Designing a minibinder against an HNH nuclease domain-containing protein

The target is an HNH nuclease domain-containing protein from Mycobacteriales, possibly just one domain of it.

Target sequence: MTEIIIDGETVPLQMGRERRLFPAHLRKAIILRDETCIKCGAPPSHTQVHHIQHWTDDGNTDLDNGCLLCQRCHTQVHHHGWDILLGYDRHPWLIPPADIDPQRRALPAHNRRTMRLDDAA

Starting binder sequence: SRREELIKKAKELIEKFKKKYPEDSEKADKLIEELEKNGFTNEFMDNFIRSMGPELIKDKKFYMELFRLAQ

Co-folded model of the target and the binder:
Amino acid sequence: MTEIIIDGETVPLQMGRERRLFPAHLRKAIILRDETCIKCGAPPSHTQVHHIQHWTDDGNTDLDNGCLLCQRCHTQVHHHGWDILLGYDRHPWLIPPADIDPQRRALPAHNRRTMRLDDAA
Amino acid sequence: SRREELIKKAKELIEKFKKKYPEDSEKADKLIEELEKNGFTNEFMDNFIRSMGPELIKDKKFYMELFRLAQ
């Protein structure tokens, strides 16, 4: 299965390698998950969807491989060697480069960080 | 119980990880200690990702197994 119906529209869950840019339906889904830039909290109108695993590193255009970053944070991530992974909670986490944190401890996405995770059993 | 079974399975996964990546043994042992003390909680998973992020990127099989237990 490569498509499903969400909100009355047929949408593909995976675009694979057929398209580099995230189409509008994937952008909408990623906005629902991320709400803002995952690094600084900038509103979606200031963001683009970026690959978690880069296109040039065989990254797919899929819901589980995109995240919201504003232009400034995207530049910082690429210039400073940040990594991003999708966590157990299906939210992105940012891994700083060693020159920022020698232990490279992962940081939850901005809106994930404001959730009450310590109350879950 | 279900709680004890999840703790046991998570501990087994982390022990396998320790054998595969001995350079990370100190971090893995600390996480096992937290798991045994406080249980298999979202706080434990947050601490695991926080401390082991780069290793999770490098070993997707281990990551997916642990991910599945957290669901």
């Amino acid at each position: 299965m490569t498509e499903i119906i969400i909100d009355g529209e047929t949408v593909p869950l995976q675009m694979g390698r057929e398209r580099r840019l995230f189409p509008a339906h994937l952008r909408k889904a990623i906005i629902l998950r991320d709400e803002t830039c995952i690094k600084c909290g900038a509103p979606p109108s200031h963001t683009q969807v970026h690959h978690i695993q880069h296109w040039t590193d065989d990254g797919n255009t899929d819901l589980d491989n995109g995240c919201l970053l504003c232009q400034r944070c995207h530049t910082q991530v690429h210039h400073h060697g940040w990594d991003i992974l999708l966590g157990y909670d299906r939210h992105p986490w940012l891994i700083p480069p060693a020159d920022i944190d020698p232990q490279r401890r992962a940081l939850p996405a901005h809106n994930r960080r404001t959730m009450r995770l310590d109350d879950a059993a | 119980s279900r709680r004890e079974e999840l703790i046991k399975k998570a501990k087994e996964l982390i022990e396998k990880f320790k054998k595969k990546y001995p350079e990370d043994s100190e971090k893995a042992d600390k996480l096992i200690e937290e798991l045994e003390k406080n249980g298999f909680t979202n706080e434990f998973m947050d601490n695991f990702i926080r401390s082991m992020g780069p290793e999770l990127i490098k070993d997707k099989k281990f990551y997916m197994e642990l991910f599945r237990l957290a669901q």

All the structures and binding effects described here come from computer prediction, not from laboratory measurement.

What happens when the starting binder, our first template, has proline 54 changed to tyrosine and lysine 60 to tyrosine? The mutant is predicted to bind far more weakly. Pro54, in the binder's third helix, rests against the target's Ile95 and Arg104, while Lys60, in the fourth, only grazes the target's Gln53. With both tyrosines present, no reliable binding pose emerges, so the damage cannot be traced to either one.

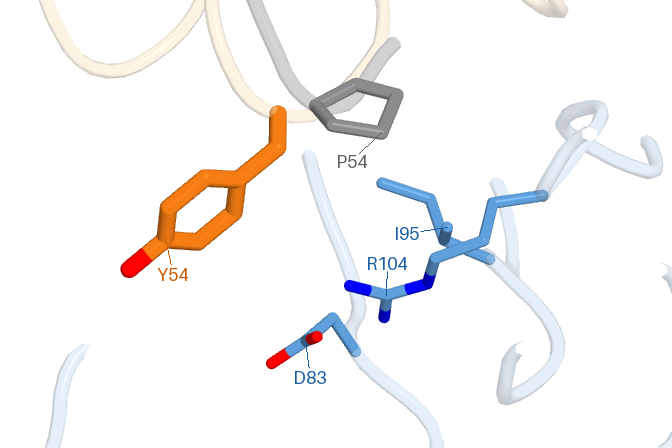
Proline 54 to tyrosine near the target's Asp83, Ile95 and Arg104, with the old side chain in gray, the new one in orange and target residues in blue. These views use one predicted model apiece and draw its polar contacts as dashes; the text follows the consensus of the predictions, so the two can differ.

What about isoleucine 49 to glycine? This is predicted to be strongly deleterious, again leaving no dependable pose. Ile49, in the third helix, packs against the target's Gly87, Tyr88 and Trp93. Glycine has no side chain to cover this aromatic patch and also tends to destabilize helices, and either could explain the loss.

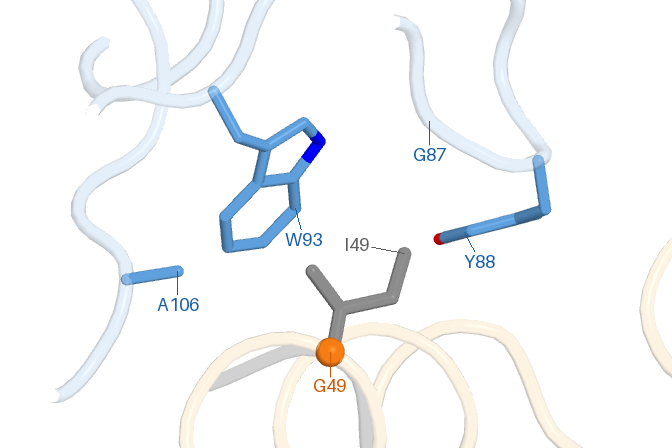
Isoleucine 49 to glycine, laid onto the earlier pose, with the target's Gly87, Tyr88 and Trp93.

How does isoleucine 49 to methionine compare? It is predicted to boost binding, and this mutant becomes the template. Met49 touches the same target residues, while the binder gives up some contacts with the target's Tyr88, Ile95 and Ala106. The contacts alone do not explain the gain, but a flexible, unbranched hydrophobic chain may fit the patch more comfortably.

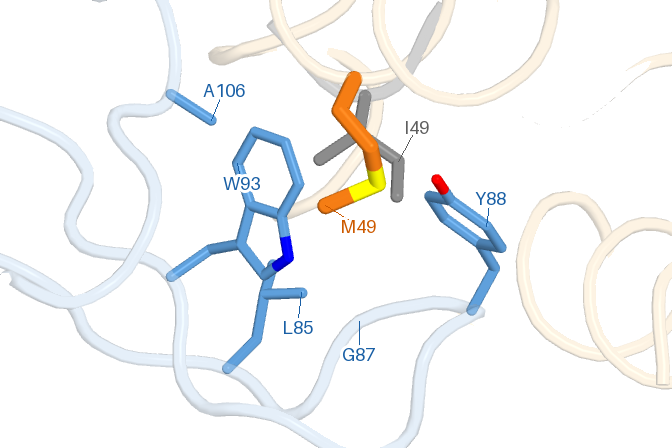
Isoleucine 49 to methionine beside the target's Gly87, Tyr88 and Trp93.

What comes of methionine 49 to phenylalanine together with tyrosine 63 to glutamate? The pair is predicted to diminish binding sharply. In the template, Met49 covers the aromatic patch and Tyr63, in the fourth helix, brushes the target's Leu85, but the mutant has no trustworthy pose. A rigid ring at 49 or a charge near that leucine could be responsible.

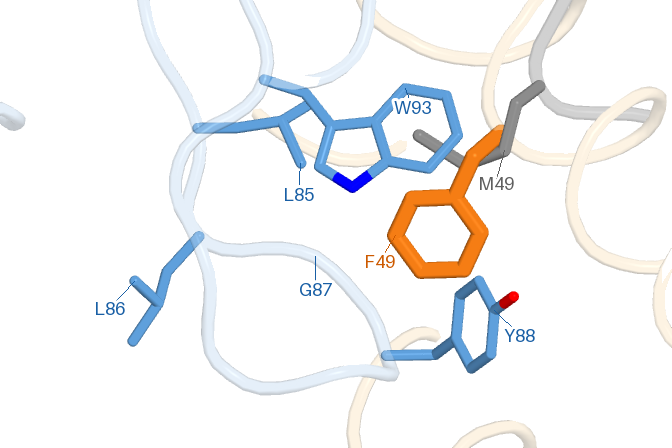
Methionine 49 to phenylalanine among the target's Leu85, Gly87, Tyr88 and Trp93.

And methionine 49 to isoleucine with proline 54 to tyrosine? This mutant is predicted to bind more weakly. Ile49 keeps methionine's partners. Tyr54 packs on the target's Arg104 and forms a backbone-to-backbone hydrogen bond with it, but loses proline's contact with the target's Gln103. Undoing the earlier gain at 49 probably contributes, leaving the tyrosine's own effect uncertain.

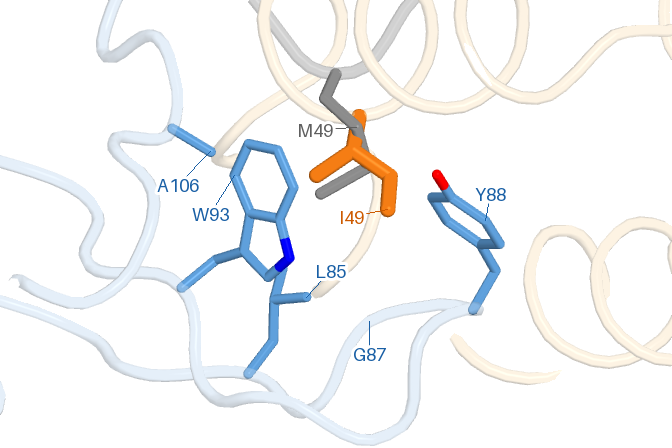
Methionine 49 to isoleucine beside the target's Gly87, Tyr88 and Trp93.

What does phenylalanine 67 to methionine do? The mutation is predicted to be beneficial and joins the template. Both side chains reach from the fourth helix to the target's Gly87 and Tyr88, but the pose shifts. The binder's Met49 now meets the target's Leu85, and its Arg50 packs on Arg105 and makes a backbone hydrogen bond with Ala106, although its Gln71 loses a hydrogen bond to Tyr88. A more pliable side chain may let the helices settle better.

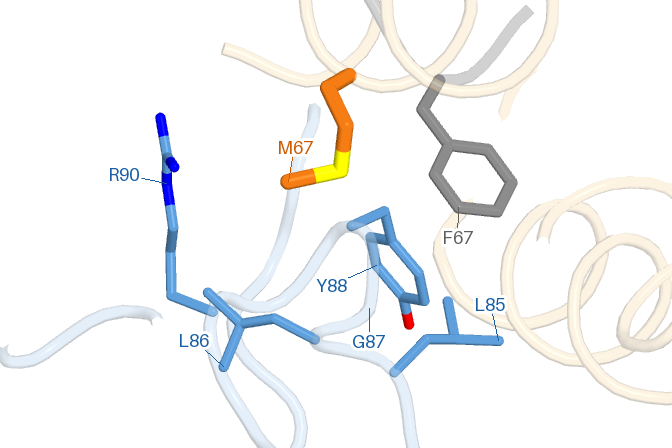
Phenylalanine 67 to methionine near the target's Leu86, Gly87 and Tyr88.

What follows from alanine 70 to arginine? It is predicted to diminish binding. Ala70, at the end of the fourth helix, sits against the target's Tyr88, which arginine hardly reaches. The binder's Tyr63 and Met67 also lose packing on the target's Leu85 and Gly87, suggesting that the long, charged side chain disturbs how this helix lies.

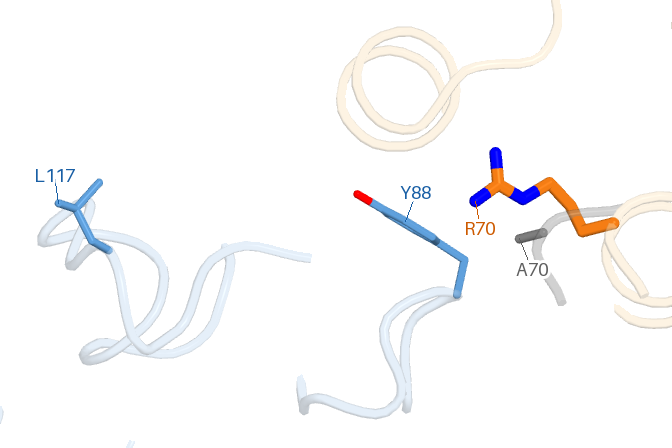
Alanine 70 to arginine with the target's Tyr88 and Leu117.

Does arginine 2 to glycine matter? It is predicted to be neutral, so the template stands. Neither residue, at the start of the first helix, makes lasting contact with the target.

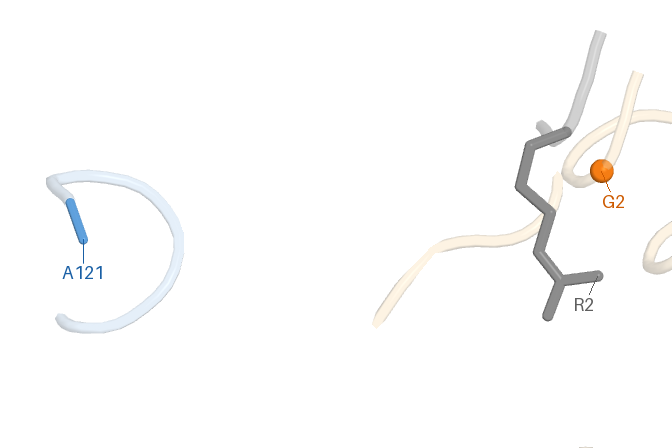
Arginine 2 to glycine, with the target's Ala121.

How does the binder fare with isoleucine 57 to lysine and leucine 66 to tyrosine? It is predicted to bind more tightly, and both mutations enter the template. Lys57, in the third helix, keeps isoleucine's packing on the target's Asp83 and Leu85, drops Ile95, and adds a hydrogen bond to the backbone of Ile84. Its hydrocarbon stem and polar tip seem suited to this strand. In the fourth helix, Leu66 has no steady partner, whereas Tyr66 packs on the target's Tyr88, which the binder's Met49 now leaves. Either mutation, or both, could supply the gain.

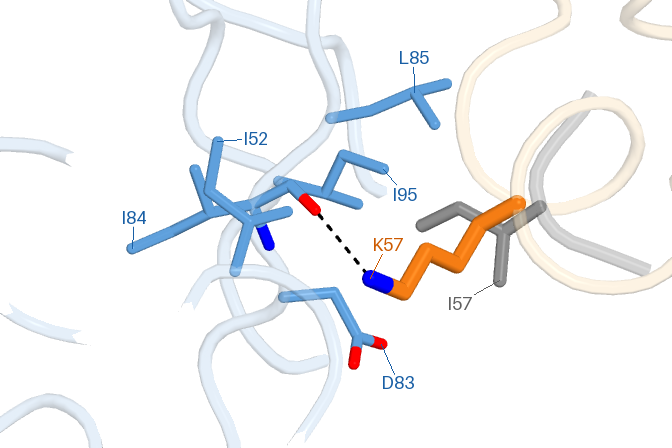
Isoleucine 57 to lysine beside the target's Asp83, Ile84, Leu85 and Ile95.

What is the effect of methionine 45 to tryptophan? The change is predicted to be deleterious. Both residues pack from the third helix onto the target's Tyr88, but the neighboring Asp46 loses its salt bridge to the target's Arg112. The bulky ring may crowd this part of the interface.

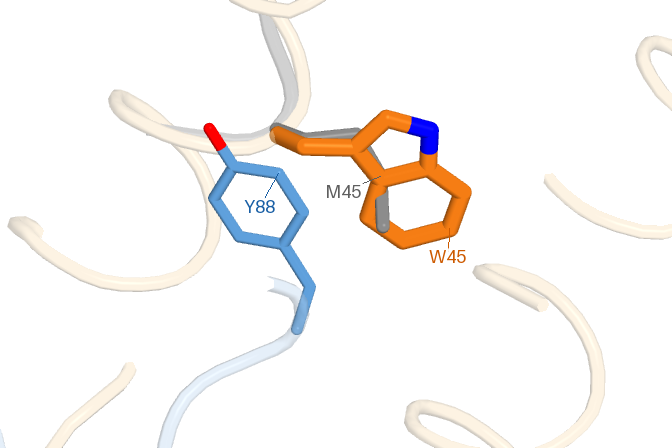
Methionine 45 to tryptophan against the target's Tyr88.

What if methionine 67 goes to threonine and alanine 70 to glutamine? Binding is predicted to be greatly diminished. Gln70 still touches the target's Tyr88, but Thr67 loses methionine's hold on Gly87 and Tyr88, and the salt bridge to the target's Arg112 disappears. Threonine may be too short, though the glutamine could share the blame.

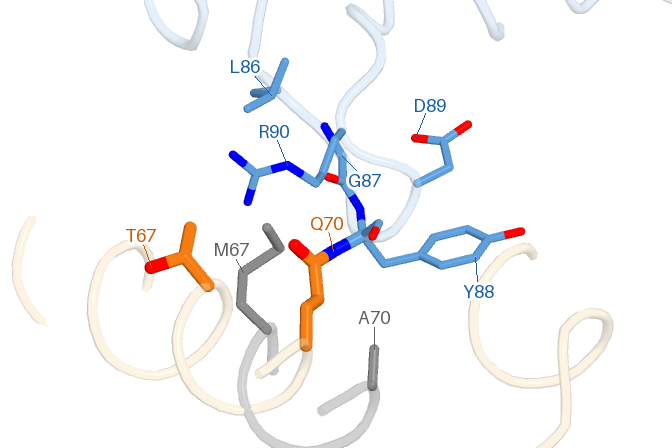
Methionine 67 to threonine and alanine 70 to glutamine near the target's Gly87, Tyr88 and Asp89.

What does serine 51 to glutamate bring? This mutant is predicted to bind about as well as the template and is not kept. Ser51, in the third helix, has no steady target contact, and glutamate only skims the target's Arg105 without forming a salt bridge. The binder's Arg50 also comes close to that arginine, which may offset any attraction.

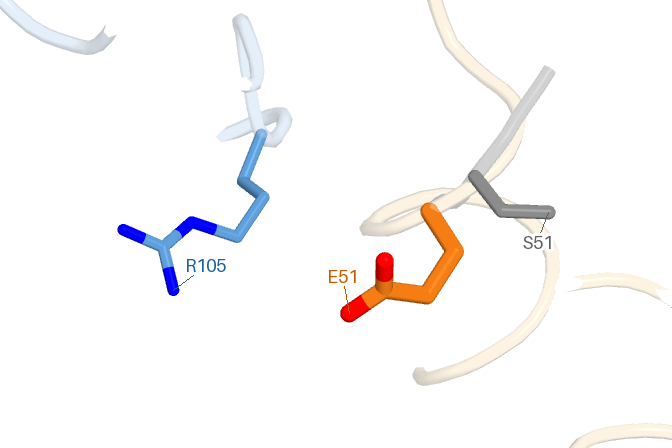
Serine 51 to glutamate near the target's Arg105.

Does methionine 45 to glutamine make a difference? It is predicted to be neutral, leaving the template as it is. Gln45 still packs on the target's Tyr88. The pose shifts, adding contacts with the target's Gln53 and Trp55 and breaking the salt bridge to Arg112. Since glutamine is close to methionine in size, this position may be more sensitive to bulk than to polarity.

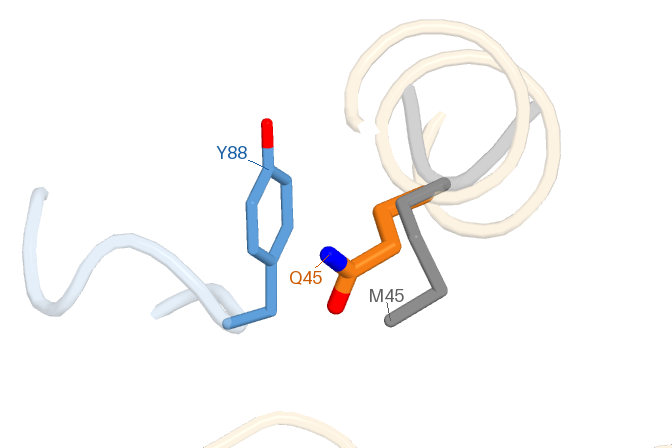
Methionine 45 to glutamine against the target's Tyr88.

How about methionine 49 to phenylalanine with methionine 67 to arginine? The combination is predicted to be severely deleterious. Phe49 keeps the target's Leu85 and Trp93 and adds Leu86, Gly87 and Ala106. Arg67 abandons Gly87 and Tyr88, forming a salt bridge with the target's Asp64 while sitting near its like-charged Arg90, and the bridge to Arg112 goes. Lost packing at 67 is a plausible cause, but phenylalanine is not cleared, and extra contacts evidently need not mean a better fit.

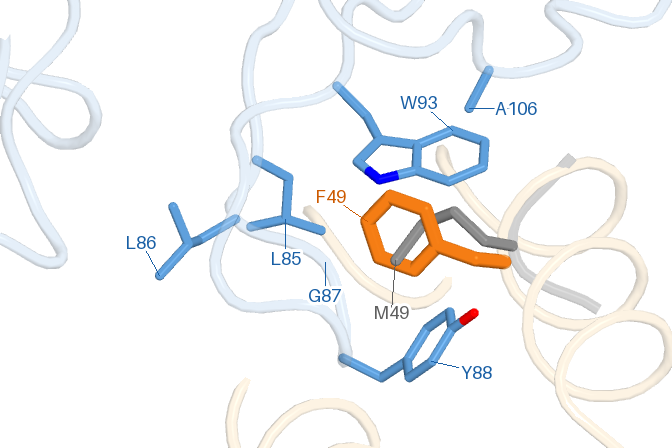
Methionine 49 to phenylalanine among the target's Leu85, Leu86, Gly87, Trp93 and Ala106.

What happens with lysine 9 to arginine? Binding is predicted to be essentially unchanged, and the template stays. This first-helix position keeps its positive charge and has no steady contact with the target either way.

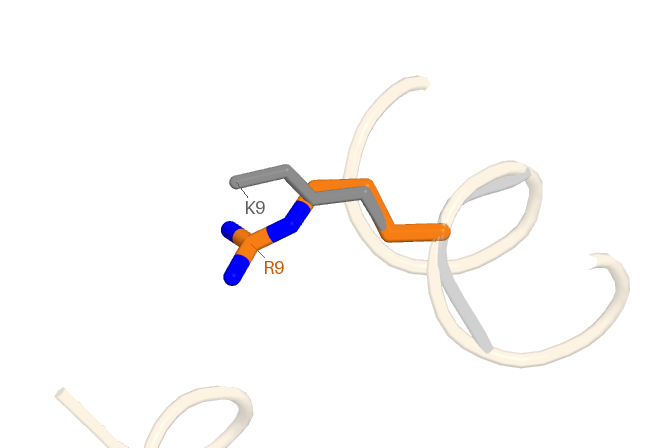
Lysine 9 to arginine, with the old binder laid onto the new pose and no target residue near enough to draw.

And lysine 57 to arginine? The swap is predicted to be neutral, so lysine remains. Arg57 keeps the hydrogen bond to the backbone of the target's Ile84, adds one to that of Ile52 and forms a salt bridge with Asp83, but stops packing on Leu85. The polar gains may simply balance the lost packing.

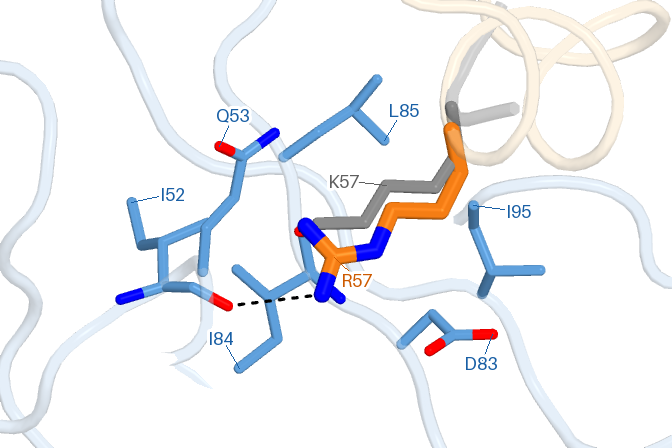
Lysine 57 to arginine near the target's Ile52, Asp83, Ile84 and Leu85.

What results from asparagine 42 to serine with tyrosine 63 to glutamate? The mutant is predicted to bind more weakly. Ser42, in the third helix, loses asparagine's backbone hydrogen bond to the target's Tyr88. Glu63 still touches the target's Leu85 but lacks tyrosine's hydrogen bond to the Leu86 backbone. The pose shifts, Met67 comes off the target, and the binder's Asp46 approaches the like-charged Asp89. The shorter reach at 63 may matter, though the two mutations cannot be separated.

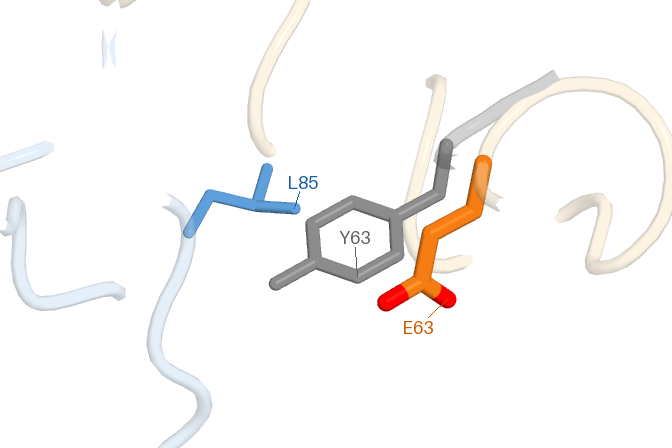
Tyrosine 63 to glutamate near the target's Leu85, with the old binder laid onto the new pose.

What about asparagine 42 to aspartate? It is predicted to be neutral and is not adopted. The backbone hydrogen bond to the target's Tyr88 survives, as it can when the side chain is not the partner. The salt bridge from the binder's Asp46 to the target's Arg112 is lost at no evident cost.

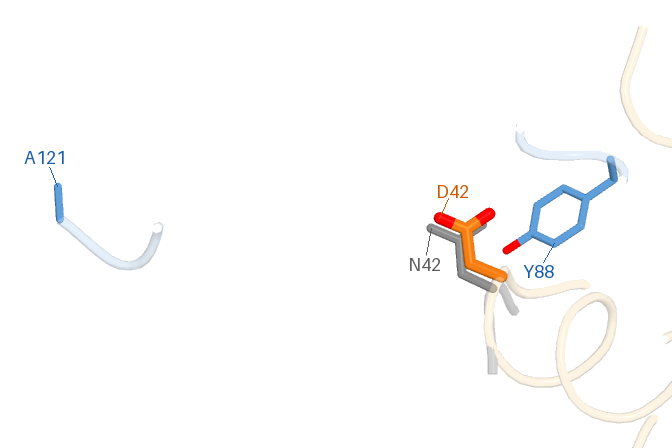
Asparagine 42 to aspartate, with the target's Tyr88 and Ala121.

The best design overall carries isoleucine 49 to methionine, isoleucine 57 to lysine, leucine 66 to tyrosine and phenylalanine 67 to methionine. It is predicted to bind far more tightly than the starting binder, with a confidently modelled interface.

Final binder sequence: SRREELIKKAKELIEKFKKKYPEDSEKADKLIEELEKNGFTNEFMDNFMRSMGPELKKDKKFYMEYMRLAQ

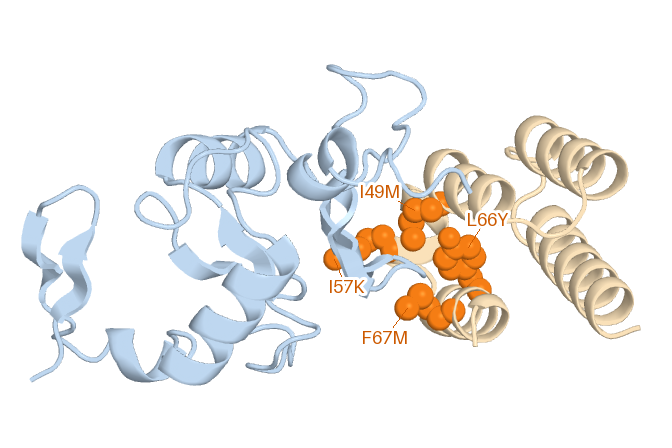
The final complex, with the target in pale blue, the binder in pale orange and the side chains that differ from the start as orange spheres.

For this target, the predictions favor a binder whose third and fourth helices cover the strand from Asp83 to Gly87, the nearby Trp93 and the loop residue Tyr88. Flexible, hydrophobic methionines do best among the residues tried at binder positions 49 and 67. Around the target's Tyr88, the favored design has methionine at 45 (glutamine also serves), tyrosine at 66 and a small alanine at 70. Along the strand, it uses Tyr63 and a long, basic residue at 57, lysine or arginine, each combining packing with hydrogen bonding to the target's backbone. The binder's Arg50 and Pro54 hold the loop from Arg104 to Ala106, and its Asp46 engages Tyr88 and Trp93, though its salt bridge to Arg112 appears dispensable.

The predictions argue against glycine at 49, tryptophan at 45 and arginine at 70. Phenylalanine at 49, tyrosine at 54, glutamate at 63 and threonine or arginine at 67 also deserve caution, although each appears only alongside another mutation.